# Recognition of an aromatic surface on YrbL by a helical minibinder

A tryptophan, followed in the sequence by several tyrosines and a phenylalanine, marks a largely helical site on YrbL, a PhoP regulatory network protein from Vibrionales. The structures and binding effects described here may be credible, but all are computed and none is measured.

Target sequence: MSKILMLGGTAILGSGNERVCYIHPDNPKLCVKVYHTQDEIFKHTKVMRQQNEMEFFYFRSLSLRKVPFLYLPRCYGWVETDLGRGLLFDRIVNDDGSPSQSITELMVQGKISKSEVVEILNNIGDYLNQYKVNICDVNPDHILMQNVNGELIPKIIDGVGSRYNNWKLYIISYCPYFSKKKIKHQWDKMKSMVLGA

Starting binder: NEDEYEKKFLFMMKFYVYVVENKDKLTKEQKELKKKLEKGFKELSKLYESGKFNDEEVLKYIVEGDLYKEIKDYYKRNKKN

That tryptophan is W167. The target's site runs from N166 to K181 and also includes R60 and L64. Binder helix 1 lies along W167, Y170 and Y174, helix 2 covers C175, Y177 and F178, and helix 3 returns to W167 and K168.

Every change is made in the binder. Each design derives from, and is compared with, the reference: the best binder so far, initially the starting one.

## M13F, S45A, Y48A and Y75A

Phenylalanine replaces M13, which touches target Y170 and C175. Alanines replace S45 (against Y177 and F178), Y48 (against F178) and Y75 (without a lasting contact). The design ranks worse. F13 adds a contact with Y174, but A45 and A48 leave their aromatic partners and only graze the target. The losses on helix 2 may outweigh the gain.

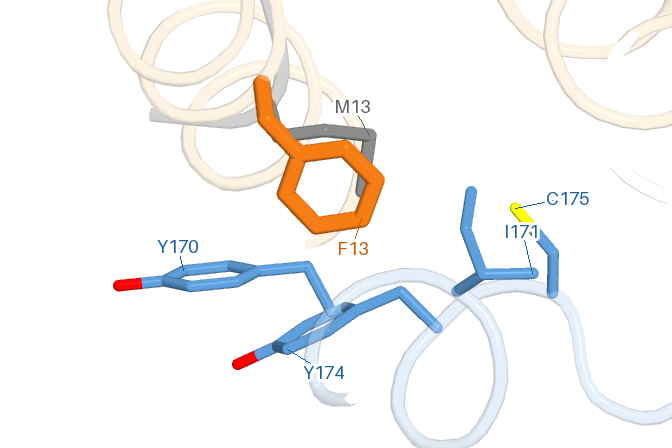
M13F beside target Y170, I171, Y174 and C175, with the old side chain gray, the new one orange and target residues blue. The close-ups each come from a single predicted structure, whose polar contacts are dashed; the text goes by what most predictions agree on, which may be fewer bonds.

## E6Y, M13F, S45I and D55L

M13F now accompanies three changes toward less polar side chains. E6 and D55 both touch target W167, D55 forms a salt bridge with K168, and S45 meets Y177 and F178. The calculation strongly disfavors the set and finds no reliable binding mode. The lost charge pair or the added bulk could be responsible.

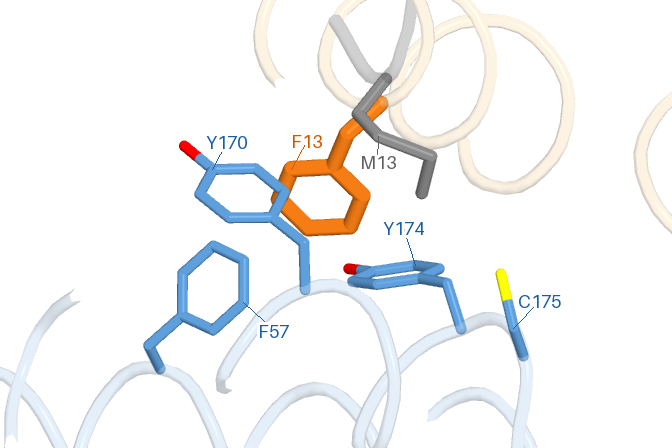
M13F laid onto the reference pose, with target F57, Y170, Y174 and C175.

## F41Y and L59D

F41, resting on target C175 and F178, gains a hydroxyl, while L59, against W167, becomes aspartate. The pair is expected to reduce affinity sharply, and the binder's placement becomes uncertain. A plausible cost is stripping water from a carboxylate beside the indole ring.

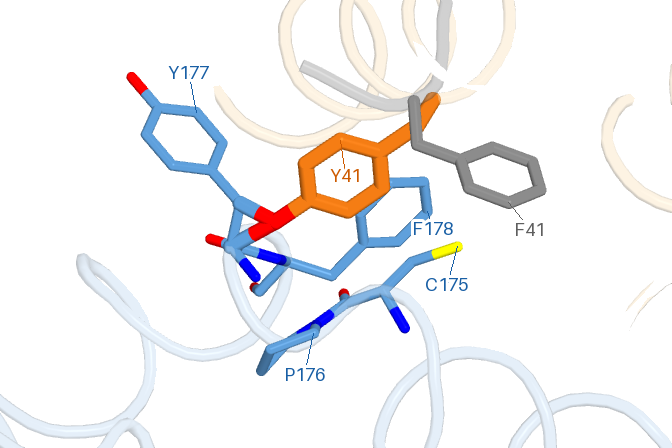
F41Y with target C175, P176, Y177 and F178.

## S45A and Y61F

Two hydroxyls are removed, from S45 beside target Y177 and F178 and from Y61, which has no persistent target contact. The design ranks about level with the reference, which stays. A45 keeps both aromatic neighbors, suggesting that the serine hydroxyl is dispensable.

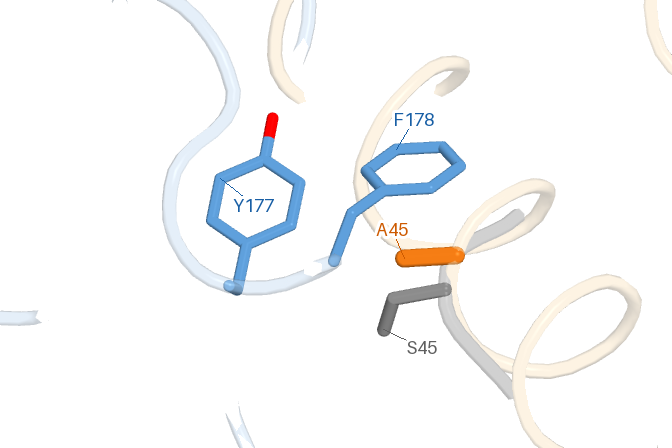
S45A with target Y177 and F178.

## F9I and Y16M

Helix 1 trades two rings for nonaromatic side chains: F9 contacts target W167, Y170 and I171, and Y16 lies against Y174. The exchange is computed to be highly unfavorable. No dependable complex emerges, perhaps because isoleucine and methionine lack the broad faces that fit against aromatic neighbors.

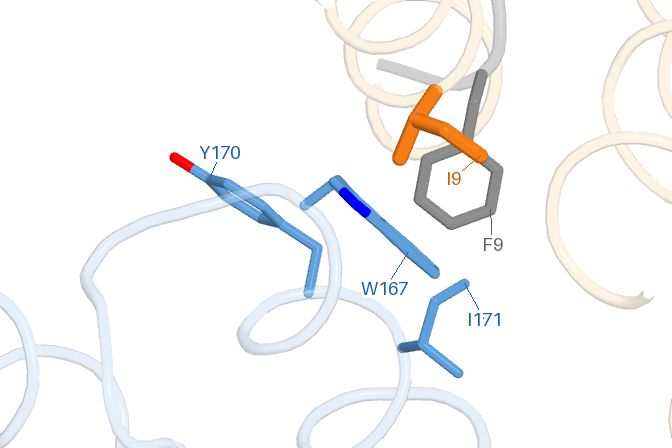
F9I with target W167, Y170 and I171.

## M13S and E21D

Both changes shorten a side chain. M13 touches target Y170 and C175, while E21 pairs with target R60, touches L64 and hydrogen-bonds to Y174. The design ranks far worse and cannot be placed with confidence. Serine offers little nonpolar surface, and aspartate, one methylene shorter than glutamate, may not reach both polar partners.

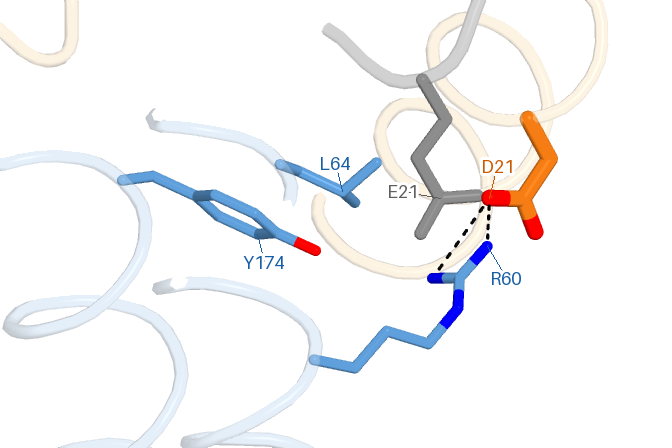
E21D with target R60, L64 and Y174.

## L44I and D55H

L44, against target F178, becomes its β-branched isomer, and histidine replaces D55 beside W167 and K168. A large reduction in affinity is expected, with no well-defined pose. Mostly neutral histidine would forfeit the salt bridge to K168, although the altered shape at 44 may also contribute.

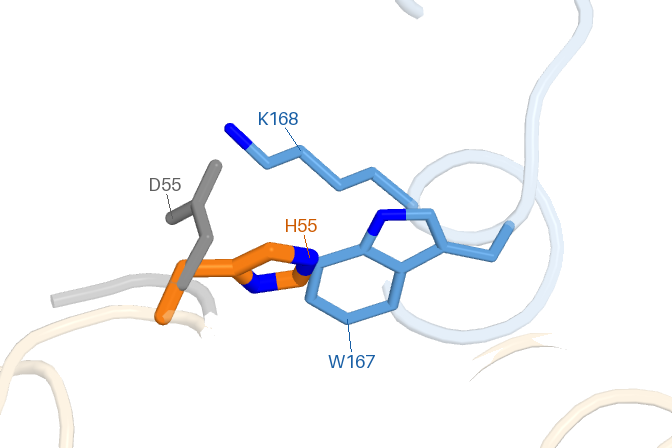
D55H laid onto the reference pose, with target W167 and K168.

## F41I and S45A

Smaller residues replace F41, on target C175 and F178, and S45, on Y177 and F178. The calculation is essentially indifferent, and the reference stands. I41 retains only C175 and A45 only F178, but binder L44 gains I171 and Y48 hydrogen-bonds to K168. These shifts may roughly cancel.

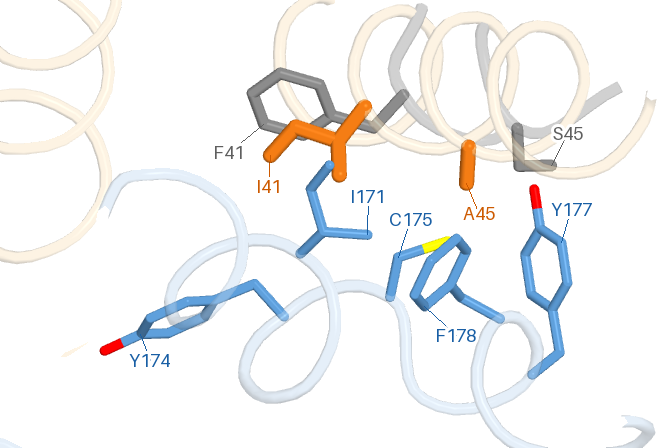
S45A and F41I, with the old binder laid onto the new pose beside target I171, Y174, C175, Y177 and F178.

## M13L and L59R

Leucine replaces M13 against target Y170 and C175, and arginine replaces L59 against W167. The combination is computed to be very unfavorable, leaving the pose unresolved. Both signs of charge at 59 have now accompanied a steep decline, hinting at a nonpolar preference, though neither is tested alone.

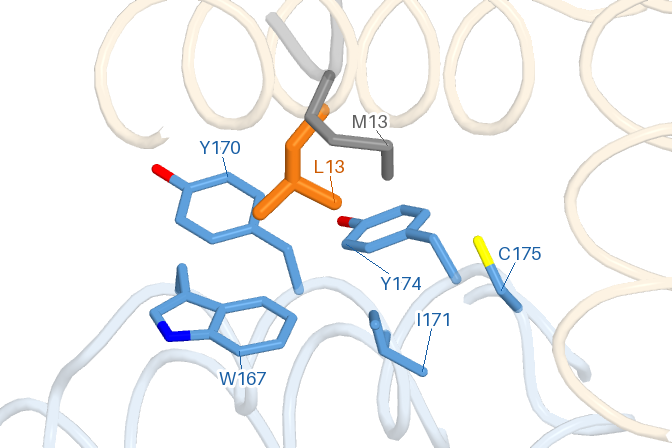
M13L laid onto the reference pose, with target W167, Y170, I171, Y174 and C175.

## E21I, F41Y, S45Q and D55Y

E21 and D55, the partners of target R60 and K168, lose their charges, while F41 and S45 grow beside F178. The design is heavily disfavored by the calculation and has no trustworthy pose. Removing both salt bridges is a likely cause, possibly compounded by crowding on helix 2.

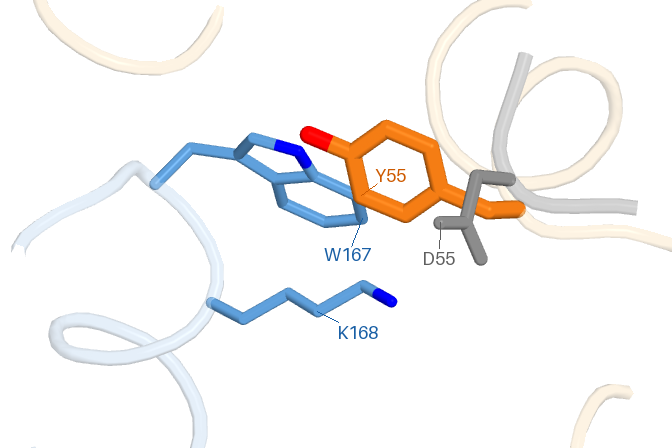
D55Y laid onto the reference pose, with target W167 and K168.

## Y16G and D55P

Glycine replaces Y16, which rests on target Y174, and proline replaces D55, next to W167 and K168. This pair ranks far worse, with no settled binding geometry. Besides removing a ring and a charge, the changes may weaken the helices, since glycine is flexible and proline lacks an amide hydrogen.

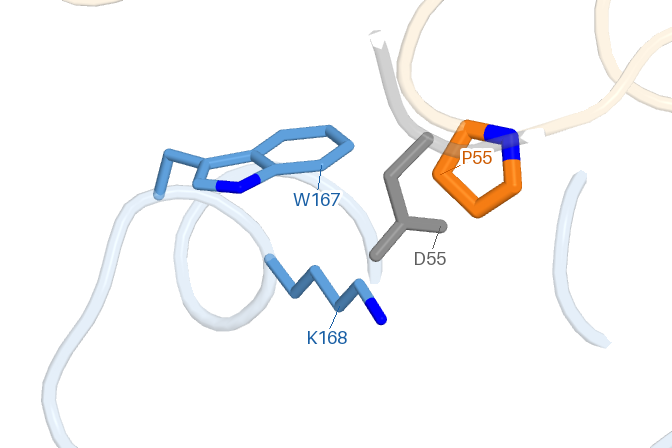
D55P laid onto the reference pose, with target W167 and K168.

## L10Y and V17I

Two side chains on helix 1 grow: L10, touching target W167 and Y170, and V17, touching Y170 and Y174. Together the changes are expected to enhance affinity, and the design becomes the reference. Both positions keep their partners, while Y10 also reaches N166 and hydrogen-bonds to the W167 backbone. That bond may explain the gain, but so may fuller packing by I17.

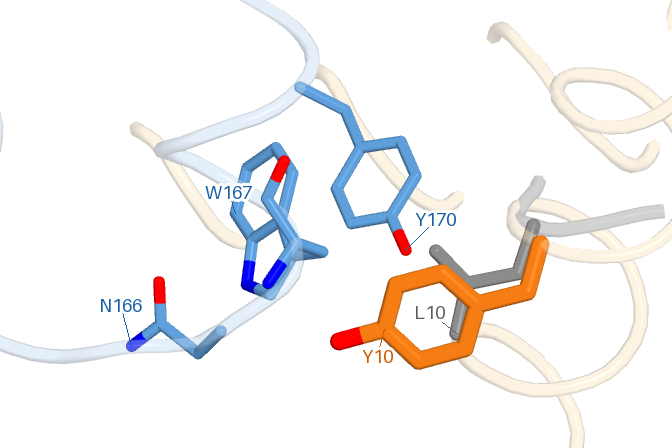
L10Y with target N166, W167 and Y170.

## M13L and E21F

M13, now touching only target Y170, becomes leucine, and phenylalanine replaces E21 among target R60, L64 and Y174. The result is computed to be strongly unfavorable, and no convincing pose remains. Phenylalanine can supply neither the salt bridge nor the hydrogen bond, a probable penalty that cannot be separated from that of M13L.

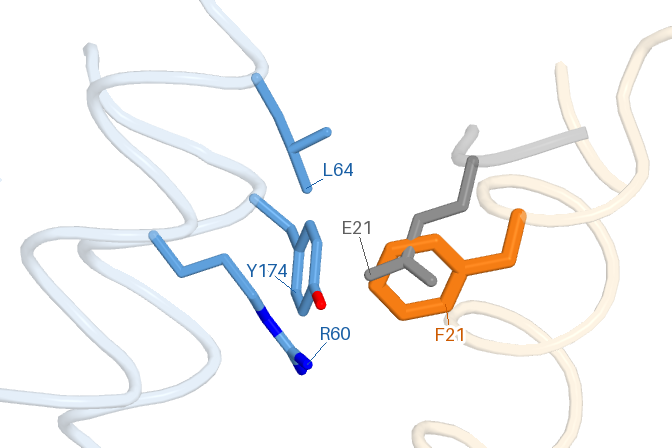
E21F with target R60, L64 and Y174.

## S45A and E49D

S45, against target Y177 and F178, again becomes alanine. E49, which in this reference touches K181 and shares a backbone hydrogen bond with it, shortens to aspartate. The calculation favors the pair, and both changes enter the reference. The contacts are unchanged and do not explain the gain.

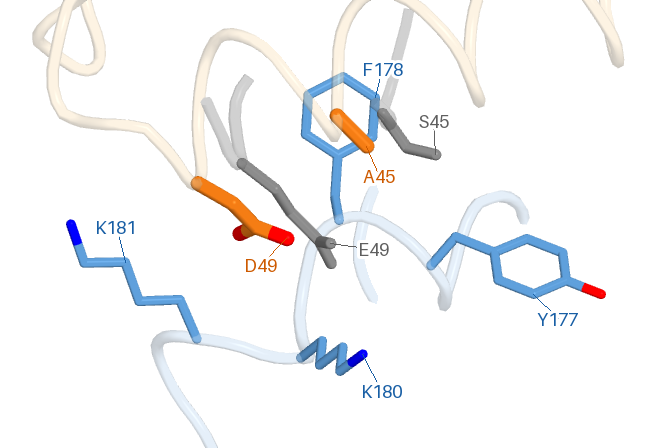
E49D and S45A with target Y177, F178, K180 and K181.

## L44V and A45R

Valine replaces L44 on target F178, and arginine replaces A45 on Y177 and F178. The design ranks worse. Both keep their neighbors, and R45 hydrogen-bonds to the Y177 backbone, but its charge lies near target K180, and binder K42 loses touch with Y177. Repulsion and lost packing may outweigh the new bond.

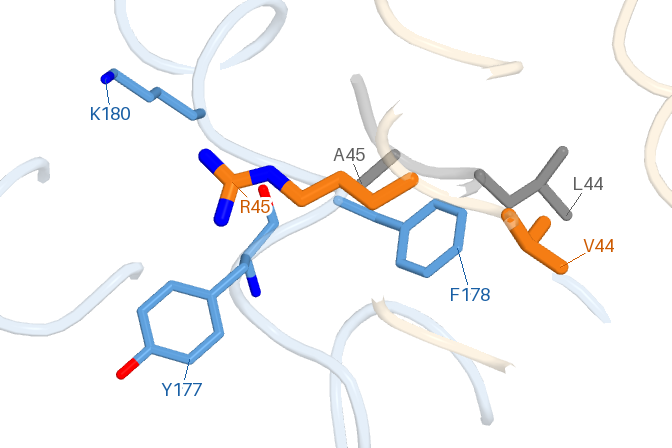
A45R and L44V with target Y177, F178 and K180.

## E38K, F41L, K42Y and L59M

E38, with no stable target contact, reverses charge. The other changes affect F41 (on target C175 and F178), K42 (on Y177) and L59 (on W167). The set is computed to be favorable, and all four are carried forward.

K38 still lacks a partner, L41 keeps only C175, Y42 meets Y177 and M59 stays on W167. Elsewhere, binder D49 gains contact with K180 but loses its backbone bond to K181, and E6 leaves W167. Packing between the two tyrosines is a reasonable explanation, though no single change can be credited.

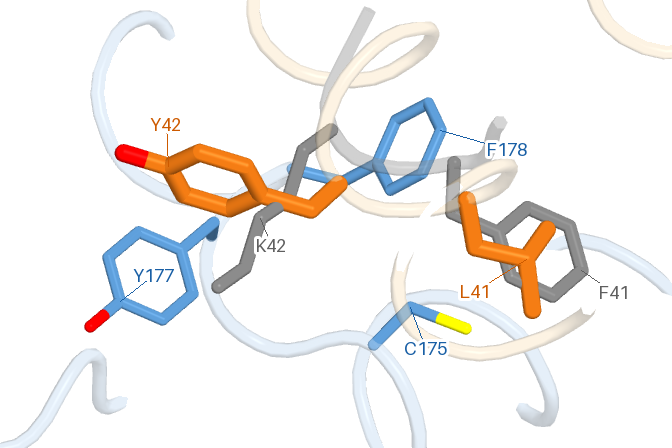
F41L and K42Y with target C175, Y177 and F178.

## F9L, Y10N, V20I and Y42K

Three rings are replaced: F9 (on target W167, Y170 and I171), Y10 (on W167 and Y170) and Y42 (on Y177). V20, against Y174, gains a carbon. The changes are expected to reduce affinity greatly. I20 keeps Y174, but L9 holds only W167, N10 touches only Y170 and lacks the backbone bond, and K42 disengages. New contacts from binder E6, M13 and Y16 apparently cannot offset the lost aromatic packing.

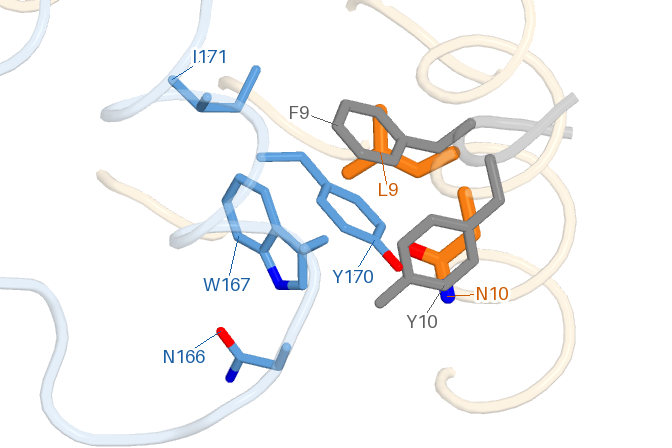
Y10N and F9L with target N166, W167, Y170 and I171.

## Y48D and Y61F

Aspartate replaces Y48 against target F178, and Y61, without a regular target partner, becomes phenylalanine. The design is strongly disfavored by the calculation. D48 still touches F178, while binder E21 loses its packing against Y174. Because Y61F appears earlier in a neutral pair, the likelier cause is a carboxylate where one ring used to meet another.

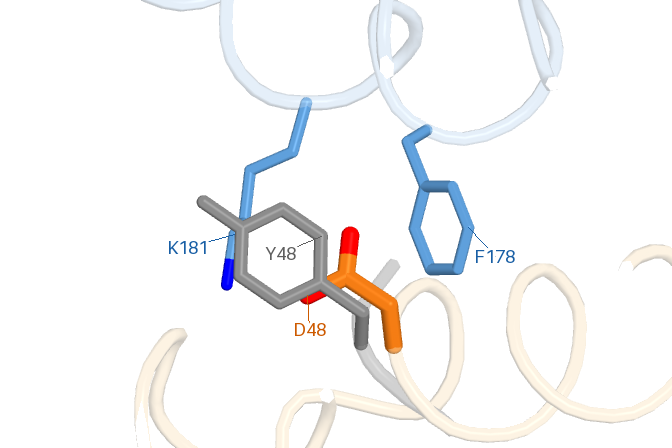
Y48D with target F178 and K181.

## The resulting binder

The best design combines L10Y, V17I, E38K, F41L, K42Y, S45A, E49D and L59M, and it ranks far better than the start.

Final sequence: NEDEYEKKFYFMMKFYIYVVENKDKLTKEQKELKKKLKKGLYELAKLYDSGKFNDEEVMKYIVEGDLYKEIKDYYKRNKKN

Its interface is predicted with confidence. In this final model, binder D49 forms a salt bridge with K180 and a hydrogen bond to the K181 backbone, and binder V58 touches both W167 and F178.

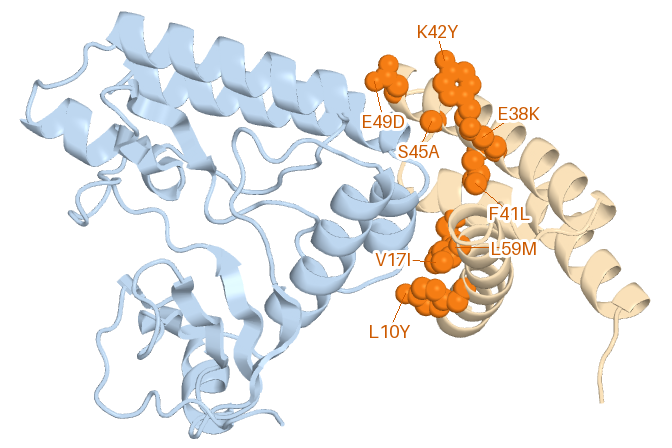
The final complex, with the target pale blue, the binder pale orange and side chains that differ from the start as orange spheres.

## What YrbL asks of a binder

The predictions favor broad nonpolar coverage of the target's rings. Aromatic binder residues at 9 and 10 meet W167 and Y170, with tyrosine at 10 adding a backbone hydrogen bond. Tyrosines at 16, 42 and 48 meet Y174, Y177 and F178, respectively. Methionine at 13, aliphatic residues at 17, 20, 41, 44 and 58, a small residue at 45 and methionine or leucine at 59 complete the packing. Around it, E21, D49 and D55 pair with target R60, K180 and K168.

Since the changes come in groups, preferences at single positions remain inferences. The predictions disfavor designs that remove the acids at 21 or 55, give up the rings at 9, 16 or 48, replace methionine at 13, enlarge 45, or place a charge at 59 against the target's tryptophan.